Fitting a nanobody to a greasy patch with a charged rim

How do you cover an oily surface when positive charges stand around it? That is the problem posed by this site on a polymerase nucleotidyl transferase domain-containing protein from Nitrobacteraceae. It mixes aromatic rings, leucines and methionines with arginines, a lysine and a short strand, so a binder has to bury nonpolar surface without leaving polar groups stranded.

The target sequence is: MTDVADIPLQTLIGKLRELAPALRAAGVKRLHIFGSRARGDARPDSDLDVLVETTSREEAPRFDYFKVLHLIEDHVGVRVQISMRDLLKPRMAERIADDLIEVF

The starting binder, a nanobody of 121 residues, is: QVQLVESGGGMVQPGGSLRLSCAASGFTFSDYIMSWVRRAPGKGPEWVSYISDDSSITDYADSVKGRFTISRDNAKNTLYLQMNSLKPEDTALYYCARLNLGYDGQRFDIWGQGTQVTVSS

In silico complex, binder last:
């Protein structure tokens, strides 16, 4: 079992990039990391915060929240918090803008 | 105490309709995005639909699109799911879930107990 406390940021980015085809097949158009792991001040129990831009409801494949959550958590080995770009309130979008790290 | 309580489940024949309700208490319902999630026997959770706090954004899983309609009444602190043209594969325990919009991200943090929907001949 991997100790989640010490996973380097670049390792997390690499693991997420390995998932890009599967995530796109589950309706993810763009993926960013933000929050404490992106800033470099994460604690051992910090979640991995990801921001997803999803397919619109007229696009295929349709976004599948739980499939995406399980794909990422199973692959990276840390708890994940998914934020959806089209549901961000403006205040939240402003707060994370400087933290964003593009994965794909 | 924060609670979500689902109701309206039951047994229905294929092609039938049901309307699920979710009564929210203990929080400001109108501040939160709400979702329906279902769990079929022997399967993991499947997202069904979500609705934004002011109802301006709705979305659905492909498996229910065109048949299910999510809605909310913020004055009554109630979330709804109108389910039409029900199929046996819609048989599941249906949960109401709250999406937390805190500063540190969005997550489903409160769940109801679920209401059973059974579609059977």
């Amino acid at each position: 079992m991997t100790d989640v406390a010490d996973i380097p940021l670049q390792t997390l980015i690499g693991k997420l990039r390995e998932l890009a085809p599967a995530l796109r097949a589950a309706g993810v158009k763009r993926l960013h990391i933000f929050g404490s792991r992106a800033r470099g001040d994460a604690r051992p129990d910090s979640d991995l915060d990801v921001l997803v831009e999803t397919t619109s409801r007229e696009e295929a494949p349709r976004f599948d929240y739980f499939k995406v959550l399980h794909l990422i958590e199973d692959h990276v080995g840390v708890r994940v918090q998914i934020s959806m770009r089209d549901l961000l309130k403006p205040r939240m979008a402003e707060r994370i803008a400087d933290d964003l790290i593009e994965v794909f | 105490q924060v609670q979500l309580v689902e109701s309206g489940g039951g047994m229905v024949q294929p092609g039938g309709s049901l309307r699920l309700s979710c009564a929210a208490s203990g929080f400001t319902f109108s501040d939160y995005i709400m979702s329906w999630v279902r769990r079929a026997p022997g399967k993991g959770p499947e997202w069904v639909s979500y609705i934004s706090d002011d109802s301006s954004i709705t979305d659905y899983a492909d498996s229910v699109k065109g048949r299910f309609t999510i809605s909310r009444d913020n004055a009554k602190n109630t979330l709804y799911l109108q389910m039409n043209s029900l199929k046996p594969e819609d048989t599941a325990l249906y949960y109401c879930a709250r999406l937390n919009l805190g500063y540190d991200g969005q997550r489903f943090d409160i769940w109801g107990q679920g209401t059973q929907v059974t579609v059977s001949s």

All the structures and outcomes here are computed predictions, plausible but never measured. Residues are numbered sequentially along each chain, with no antibody numbering scheme.

In the starting model, the binder's framework residues V37, P45, W47 and W111 gather around the target's F66, joined by F108 from CDR3, the third binding loop. CDR1 and CDR2 cover the target's L87, and the binder's D59 and D62 pair with the target's R62. Each mutant is built on the running best and ranked against it, and its edits carry forward only if it comes out ahead.

The first mutant combines Y50I in CDR2 with L101K in CDR3. The binder's Y50 rests on the target's L87, while its L101 just grazes the target's K89. Do these edits affect binding? They seem to: predicted binding weakens.

The mutant has no reliable modelled pose, so there are no new contacts to read. Losing the ring may uncover the target's L87, and a lysine may be repelled by its K89, but neither edit can be blamed separately.

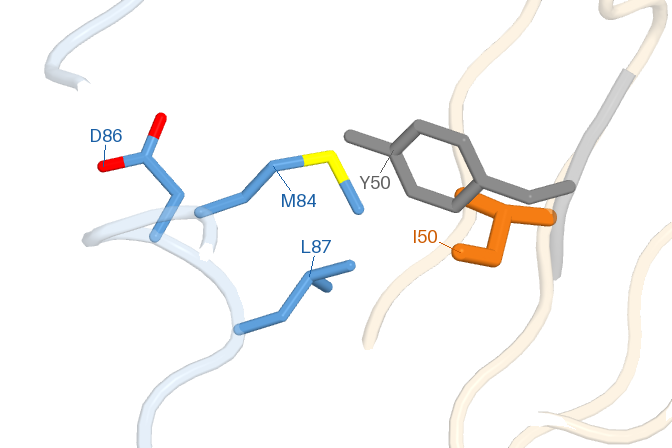
The Y50I edit near target M84, D86 and L87, with the old side chain in gray, the new one in orange and the target's residues in blue. Here and below, any dashes link polar atoms that lie close in one sampled model; only those that persist from model to model count as bonds in the text.

F108L changes the CDR3 phenylalanine that lies against the target's Y65 and F66. Can this mutant out-bind the running best? No, it is predicted to fall short.

Its placement on the target becomes uncertain. Leucine is still oily, but it is smaller and has no flat face, which suggests that the target's aromatic pair needs a particular shape as well as a nonpolar partner.

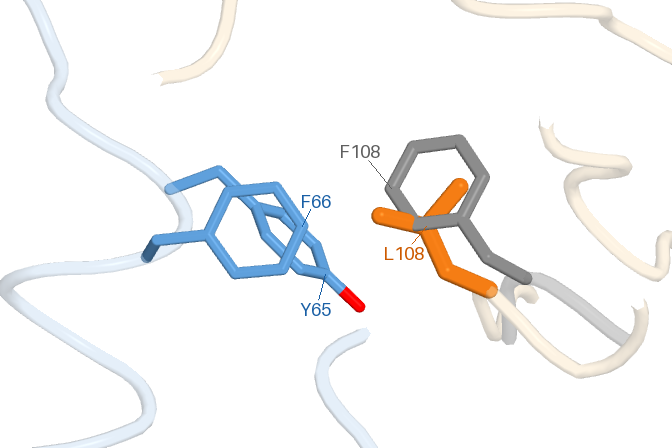
The F108L edit beside target Y65 and F66.

D53S and G105N come together. The binder's D53, in CDR2, forms a salt bridge with the target's K89, and its G105, in CDR3, lightly brushes the target's F34, S83 and M92. Might this mutant bind more poorly? Yes, poorer binding is expected.

No dependable pose emerges. Serine gives up the charge pair, and asparagine may crowd a spot where glycine fits easily. Either or both could be responsible.

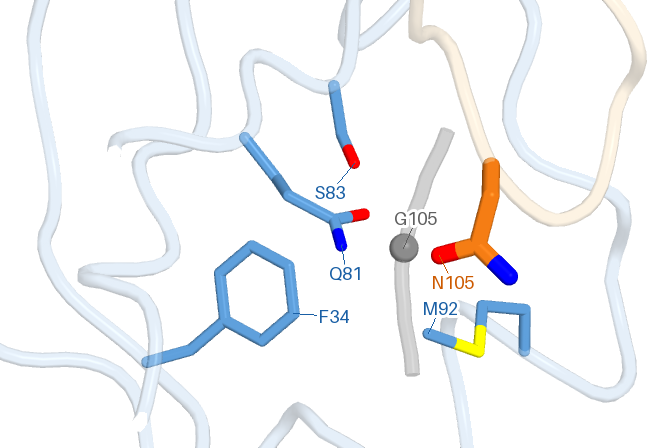
The G105N edit with target F34, Q81, S83 and M92.

D53W, on its own, replaces that same partner of the target's K89 with a large aromatic group. If this mutant were made, would it lose grip on the target? Yes, the prediction is that its grip would loosen.

Again the binder finds no convincing position. Both edits at position 53 remove a negative charge near a lysine, a possible common cause, although tryptophan's bulk may also matter.

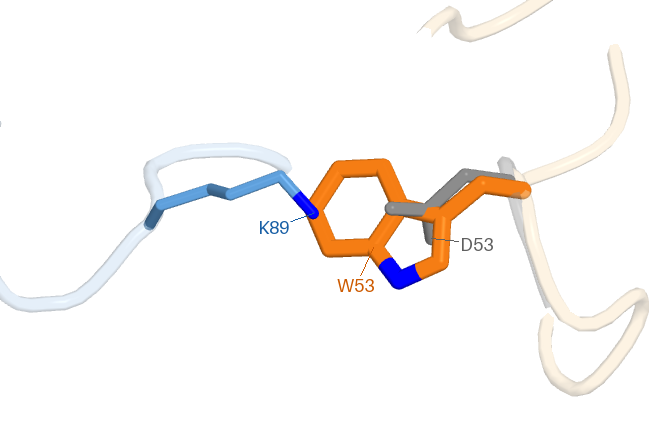
The D53W edit near target K89, with the mutant laid onto the earlier design's pose.

Q106W alters a CDR3 residue that lies along the target's strand. The glutamine leans on the target's S83, hydrogen bonds to it through the binder's backbone, and also bonds to the backbone of the target's M84. Would the edit help or hurt? It is predicted to hurt.

With no trustworthy pose, the reason has to be inferred. Glutamine's slim amide can both donate and accept hydrogen bonds, and a rigid indole probably cannot meet the strand in the same way.

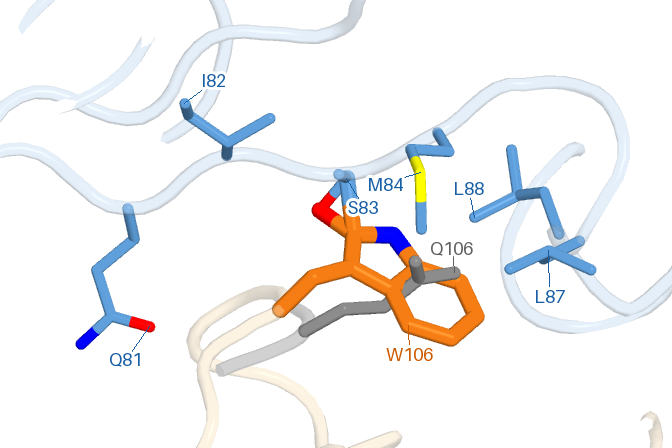
The Q106W edit with target Q81, I82, S83, M84, L87 and L88.

L101N puts a small polar side chain in CDR3, where leucine only skims the target's K89. Does that change how the binder binds? It appears to: modelled binding improves, and this mutant becomes the running best.

The new N101 hydrogen bonds to the backbone of the target's L87. The likely gain comes from trading an underused greasy group for an amide of similar size that can satisfy the target's main chain.

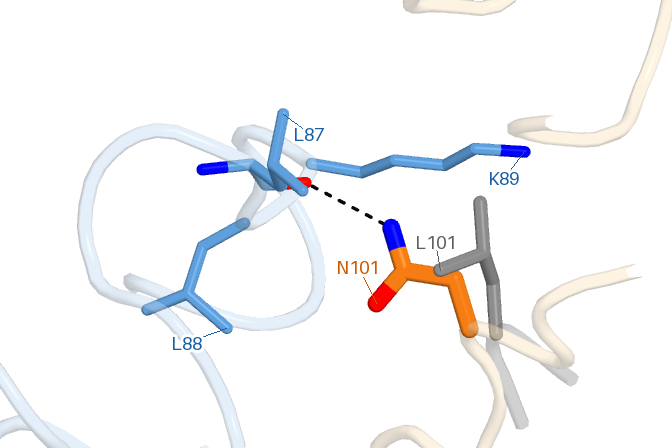
The L101N edit beside target L87, L88 and K89.

L99F enlarges a nearby CDR3 leucine that hardly reaches the target's M84 and L87. Can it out-bind the running best? Yes, by prediction it can, and L99F is kept alongside L101N.

F99 settles against the target's M84, probably filling space that leucine leaves open. The surroundings adjust too. The binder's N101 now lies against the target's L87 and makes a backbone hydrogen bond to its K89, while the binder's P45 meets the target's H70. In exchange, binder Y50 leaves target L87, and binder Q106 loses its backbone bond to target S83.

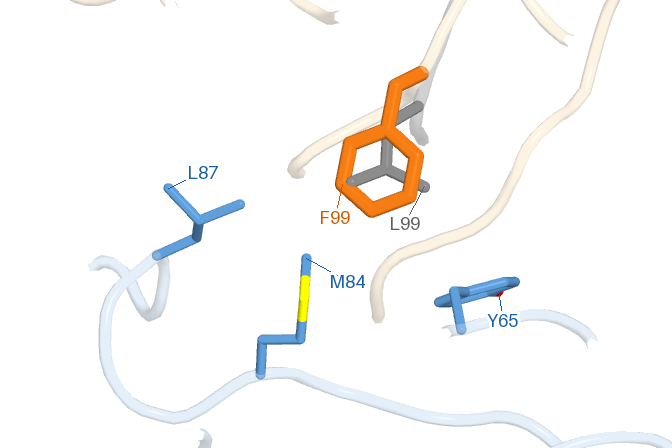
The L99F edit with target Y65, M84 and L87.

D104E lengthens a CDR3 acid that has only glancing contact with the target's Q81, M92 and R95. Should we expect poorer binding? No, computed binding is similar, and the edit is not kept.

E104 hydrogen bonds to the target's Q81 through its own backbone. The binder's Y50 returns to target L87, but its P45 and W111 part from target H70 and F66, respectively. The gains and losses may simply cancel.

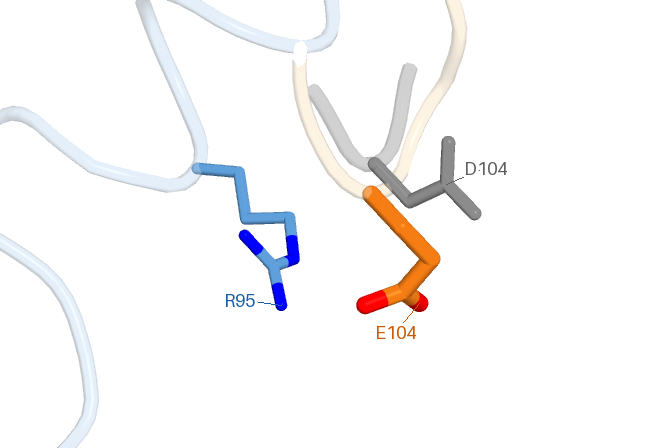
The D104E edit near target R95.

D104T instead removes the charge from that loosely engaged aspartate. Would this mutant lose grip? No, its predicted grip stays about the same, so the running best stands.

T104 makes the same backbone bond to the target's Q81. Binder Y50 again regains target L87, and binder W111 slips off target F66. Since a longer acid and a neutral residue fare alike, this side chain probably contributes little.

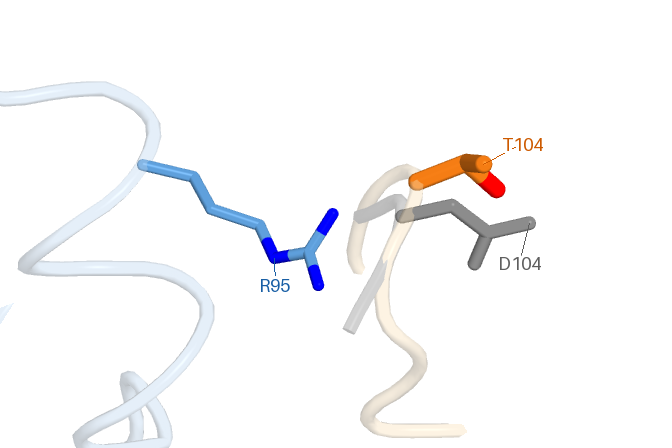
The D104T edit near target R95.

F108R puts a positive charge in place of the ring that sits against the target's Y65 and F66. Would that help or hurt the interaction? Hurt, according to the prediction.

The binder shifts its pose. R108 forms a salt bridge with the target's D47, but also presses against the like charge of the target's R79. Other contacts rearrange: binder D53 pairs with target K89, for example, while binder Y103 and Q106 lose their close fit to target R91 and S83. The new charge pairs apparently cannot repay the loss of aromatic packing.

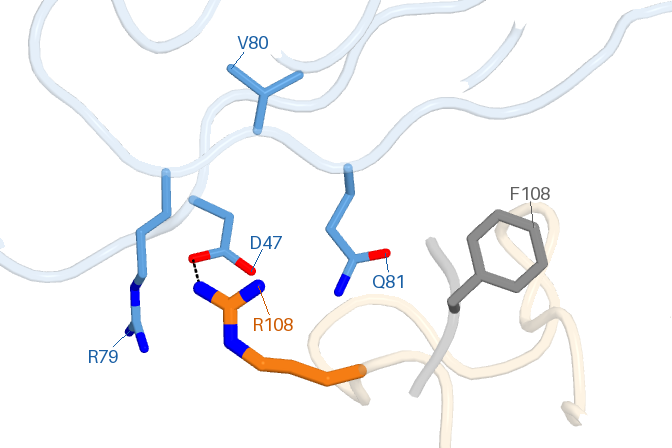
The F108R edit with target D47, R79, V80 and Q81, the old binder laid onto the new pose.

S52T in CDR2 and N100D in CDR3 change residues that have no lasting contact with the target. Do they affect binding anyway? They seem to: predicted binding improves, and both edits join the running best.

T52 just brushes the target's L87, and D100 still has no steady partner on the target. Binder Y50 comes back onto target L87 as binder N101 stops leaning on it. These contacts do not really explain the gain. Subtle loop shaping or extra negative charge facing a basic site could contribute, but neither edit is tested alone.

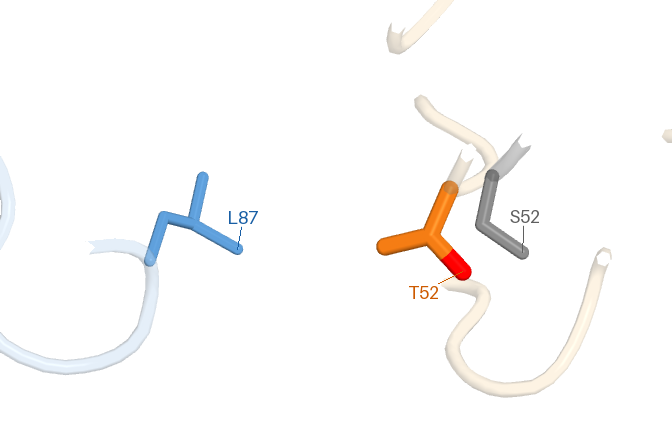
The S52T edit beside target L87.

R107N shortens a CDR3 arginine that, in the running best, makes only faint contact with the target's Q81. Can this mutant bind more tightly? No, it falls short in the prediction.

N107 lies against the target's Y65 and hydrogen bonds both to it and to the backbone of the target's I82. But the pose moves. Binder N101 swings toward target S83 and M84, and packing is lost between binder N101, Y103 and Q106 and target K89, R91 and S83, respectively. Attractive local bonds seem to come at the expense of the rest of the loop.

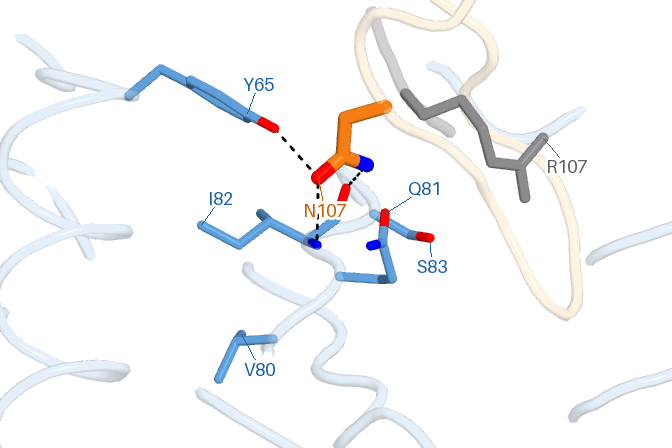
The R107N edit with target Y65, V80, Q81, I82 and S83.

Y103N removes a CDR3 ring that spreads across the target's K89, R91 and M92, at a position whose backbone hydrogen bonds to the target's R95. Might binding suffer? No, it is expected to be similar, and the running best is unchanged.

N103 keeps the backbone bond and gives up the packing. The ring may therefore be worth less than its contacts suggest.

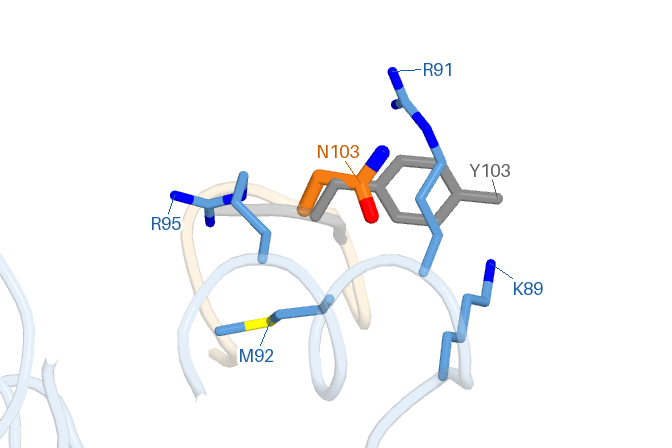
The Y103N edit with target K89, R91, M92 and R95.

Y103D swaps the same ring, lying on the target's K89, R91 and M92, for an acid. If it were made, would its grip loosen? No, the modelled grip holds about level, and tyrosine stays.

D103 retains the backbone bond to the target's R95 and adds a salt bridge to its R91. That pairing may only offset the lost packing and the cost of drawing charges out of water.

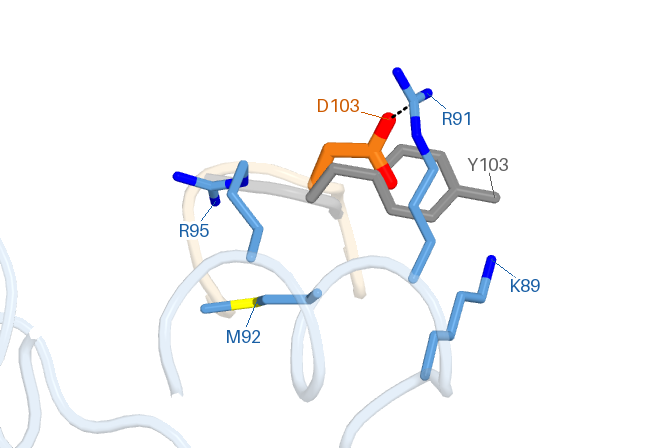
The Y103D edit among target K89, R91, M92 and R95.

Y103Q offers those same target neighbours a longer, neutral amide in place of the tyrosine. Would it help or hurt? Neither, really: predicted binding is about equal, and the edit is left behind.

Q103 also preserves the backbone bond to the target's R95, while binder F99 picks up contact with target L87. That bond survives every substitution tried here, which may explain the position's tolerance.

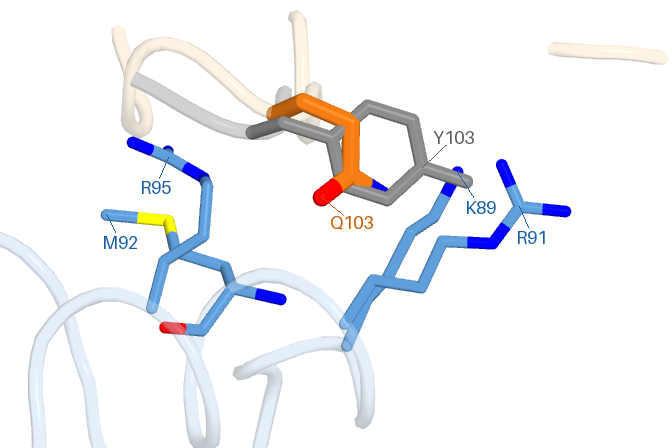
The Y103Q edit alongside target K89, R91, M92 and R95.

I33Y and D59Y bring tyrosines into CDR1 and CDR2. The binder's I33 sits on the target's L87, and its D59 rests against the target's R57 while forming a salt bridge with R62 there. Does the pair affect binding? It seems to: predicted binding weakens greatly.

Y33 still reaches the target's L87. Y59 trades the aspartate's contacts for a hydrogen bond to the backbone of the target's F63, and binder F99 loses a contact it has by now made with target Y65. The missing salt bridge is a reasonable suspect, though added bulk at position 33 could share the blame.

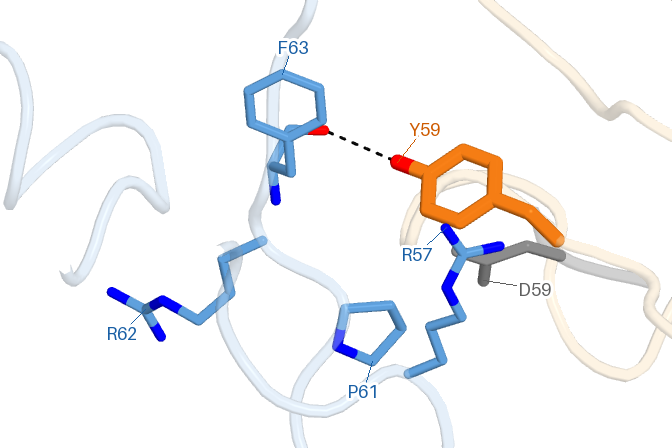
The D59Y edit with target R57, P61, R62 and F63.

F108W keeps an aromatic residue where phenylalanine meets the target's Y65 and F66, but makes it larger. Can it out-bind the running best? No, it is predicted to fall far short.

W108 holds on to the target's Y65 but loses F66. The binder's W47 also comes away from target Y65 and M84, and its F99 from target Y65. The bigger ring probably acts as a wedge in a closely fitted cluster.

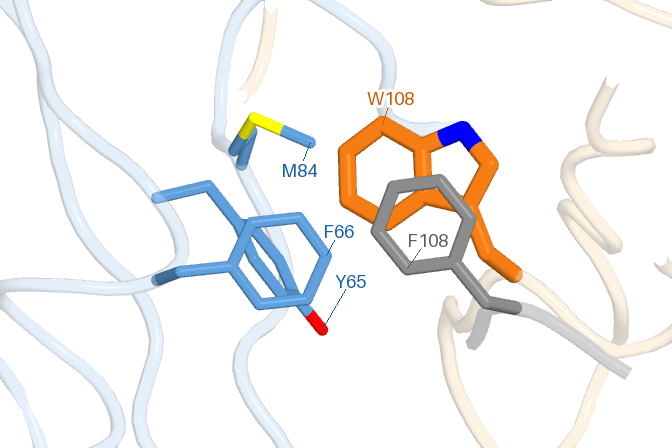
The F108W edit beside target Y65, F66 and M84.

The best design overall carries S52T, L99F, N100D and L101N. It is predicted to bind far better than the start, and its interface is modelled with confidence.

Its sequence is: QVQLVESGGGMVQPGGSLRLSCAASGFTFSDYIMSWVRRAPGKGPEWVSYITDDSSITDYADSVKGRFTISRDNAKNTLYLQMNSLKPEDTALYYCARFDNGYDGQRFDIWGQGTQVTVSS

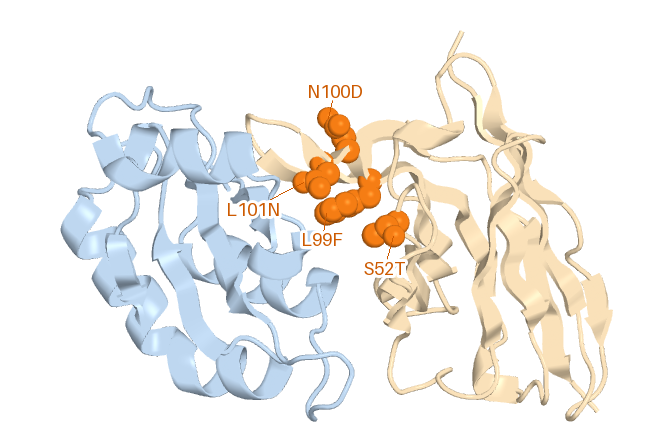
The whole final complex, with the target in pale blue, the binder in pale orange and the side chains that differ from the start as orange spheres.

So what does this target want? The predictions favor a snug nonpolar cover for its Y65 and F66, built from the binder's V37, P45, W47, F99 and F108. Phenylalanine beats leucine at 99, and at 108 it beats the smaller, larger and charged replacements tried. The binder's I33 and Y50 extend the cover to the target's L87.

Where the target offers backbone, the predictions favor amides: binder N101 for target L87, and binder Q106 for target M84. At the basic rim they support keeping the binder's D59 opposite the target's R62, and keeping T52 and D100 together, though the evidence for both comes from paired edits. Binder D53 and R107 also look best left alone, even though neither has a firm contact in the final model.

Binder positions 103 and 104 accept the polar replacements tried, with no predicted gain. The things to avoid are tryptophan at 53, 106 or 108, and edits that win a new hydrogen bond or salt bridge by pulling the surrounding loop out of place.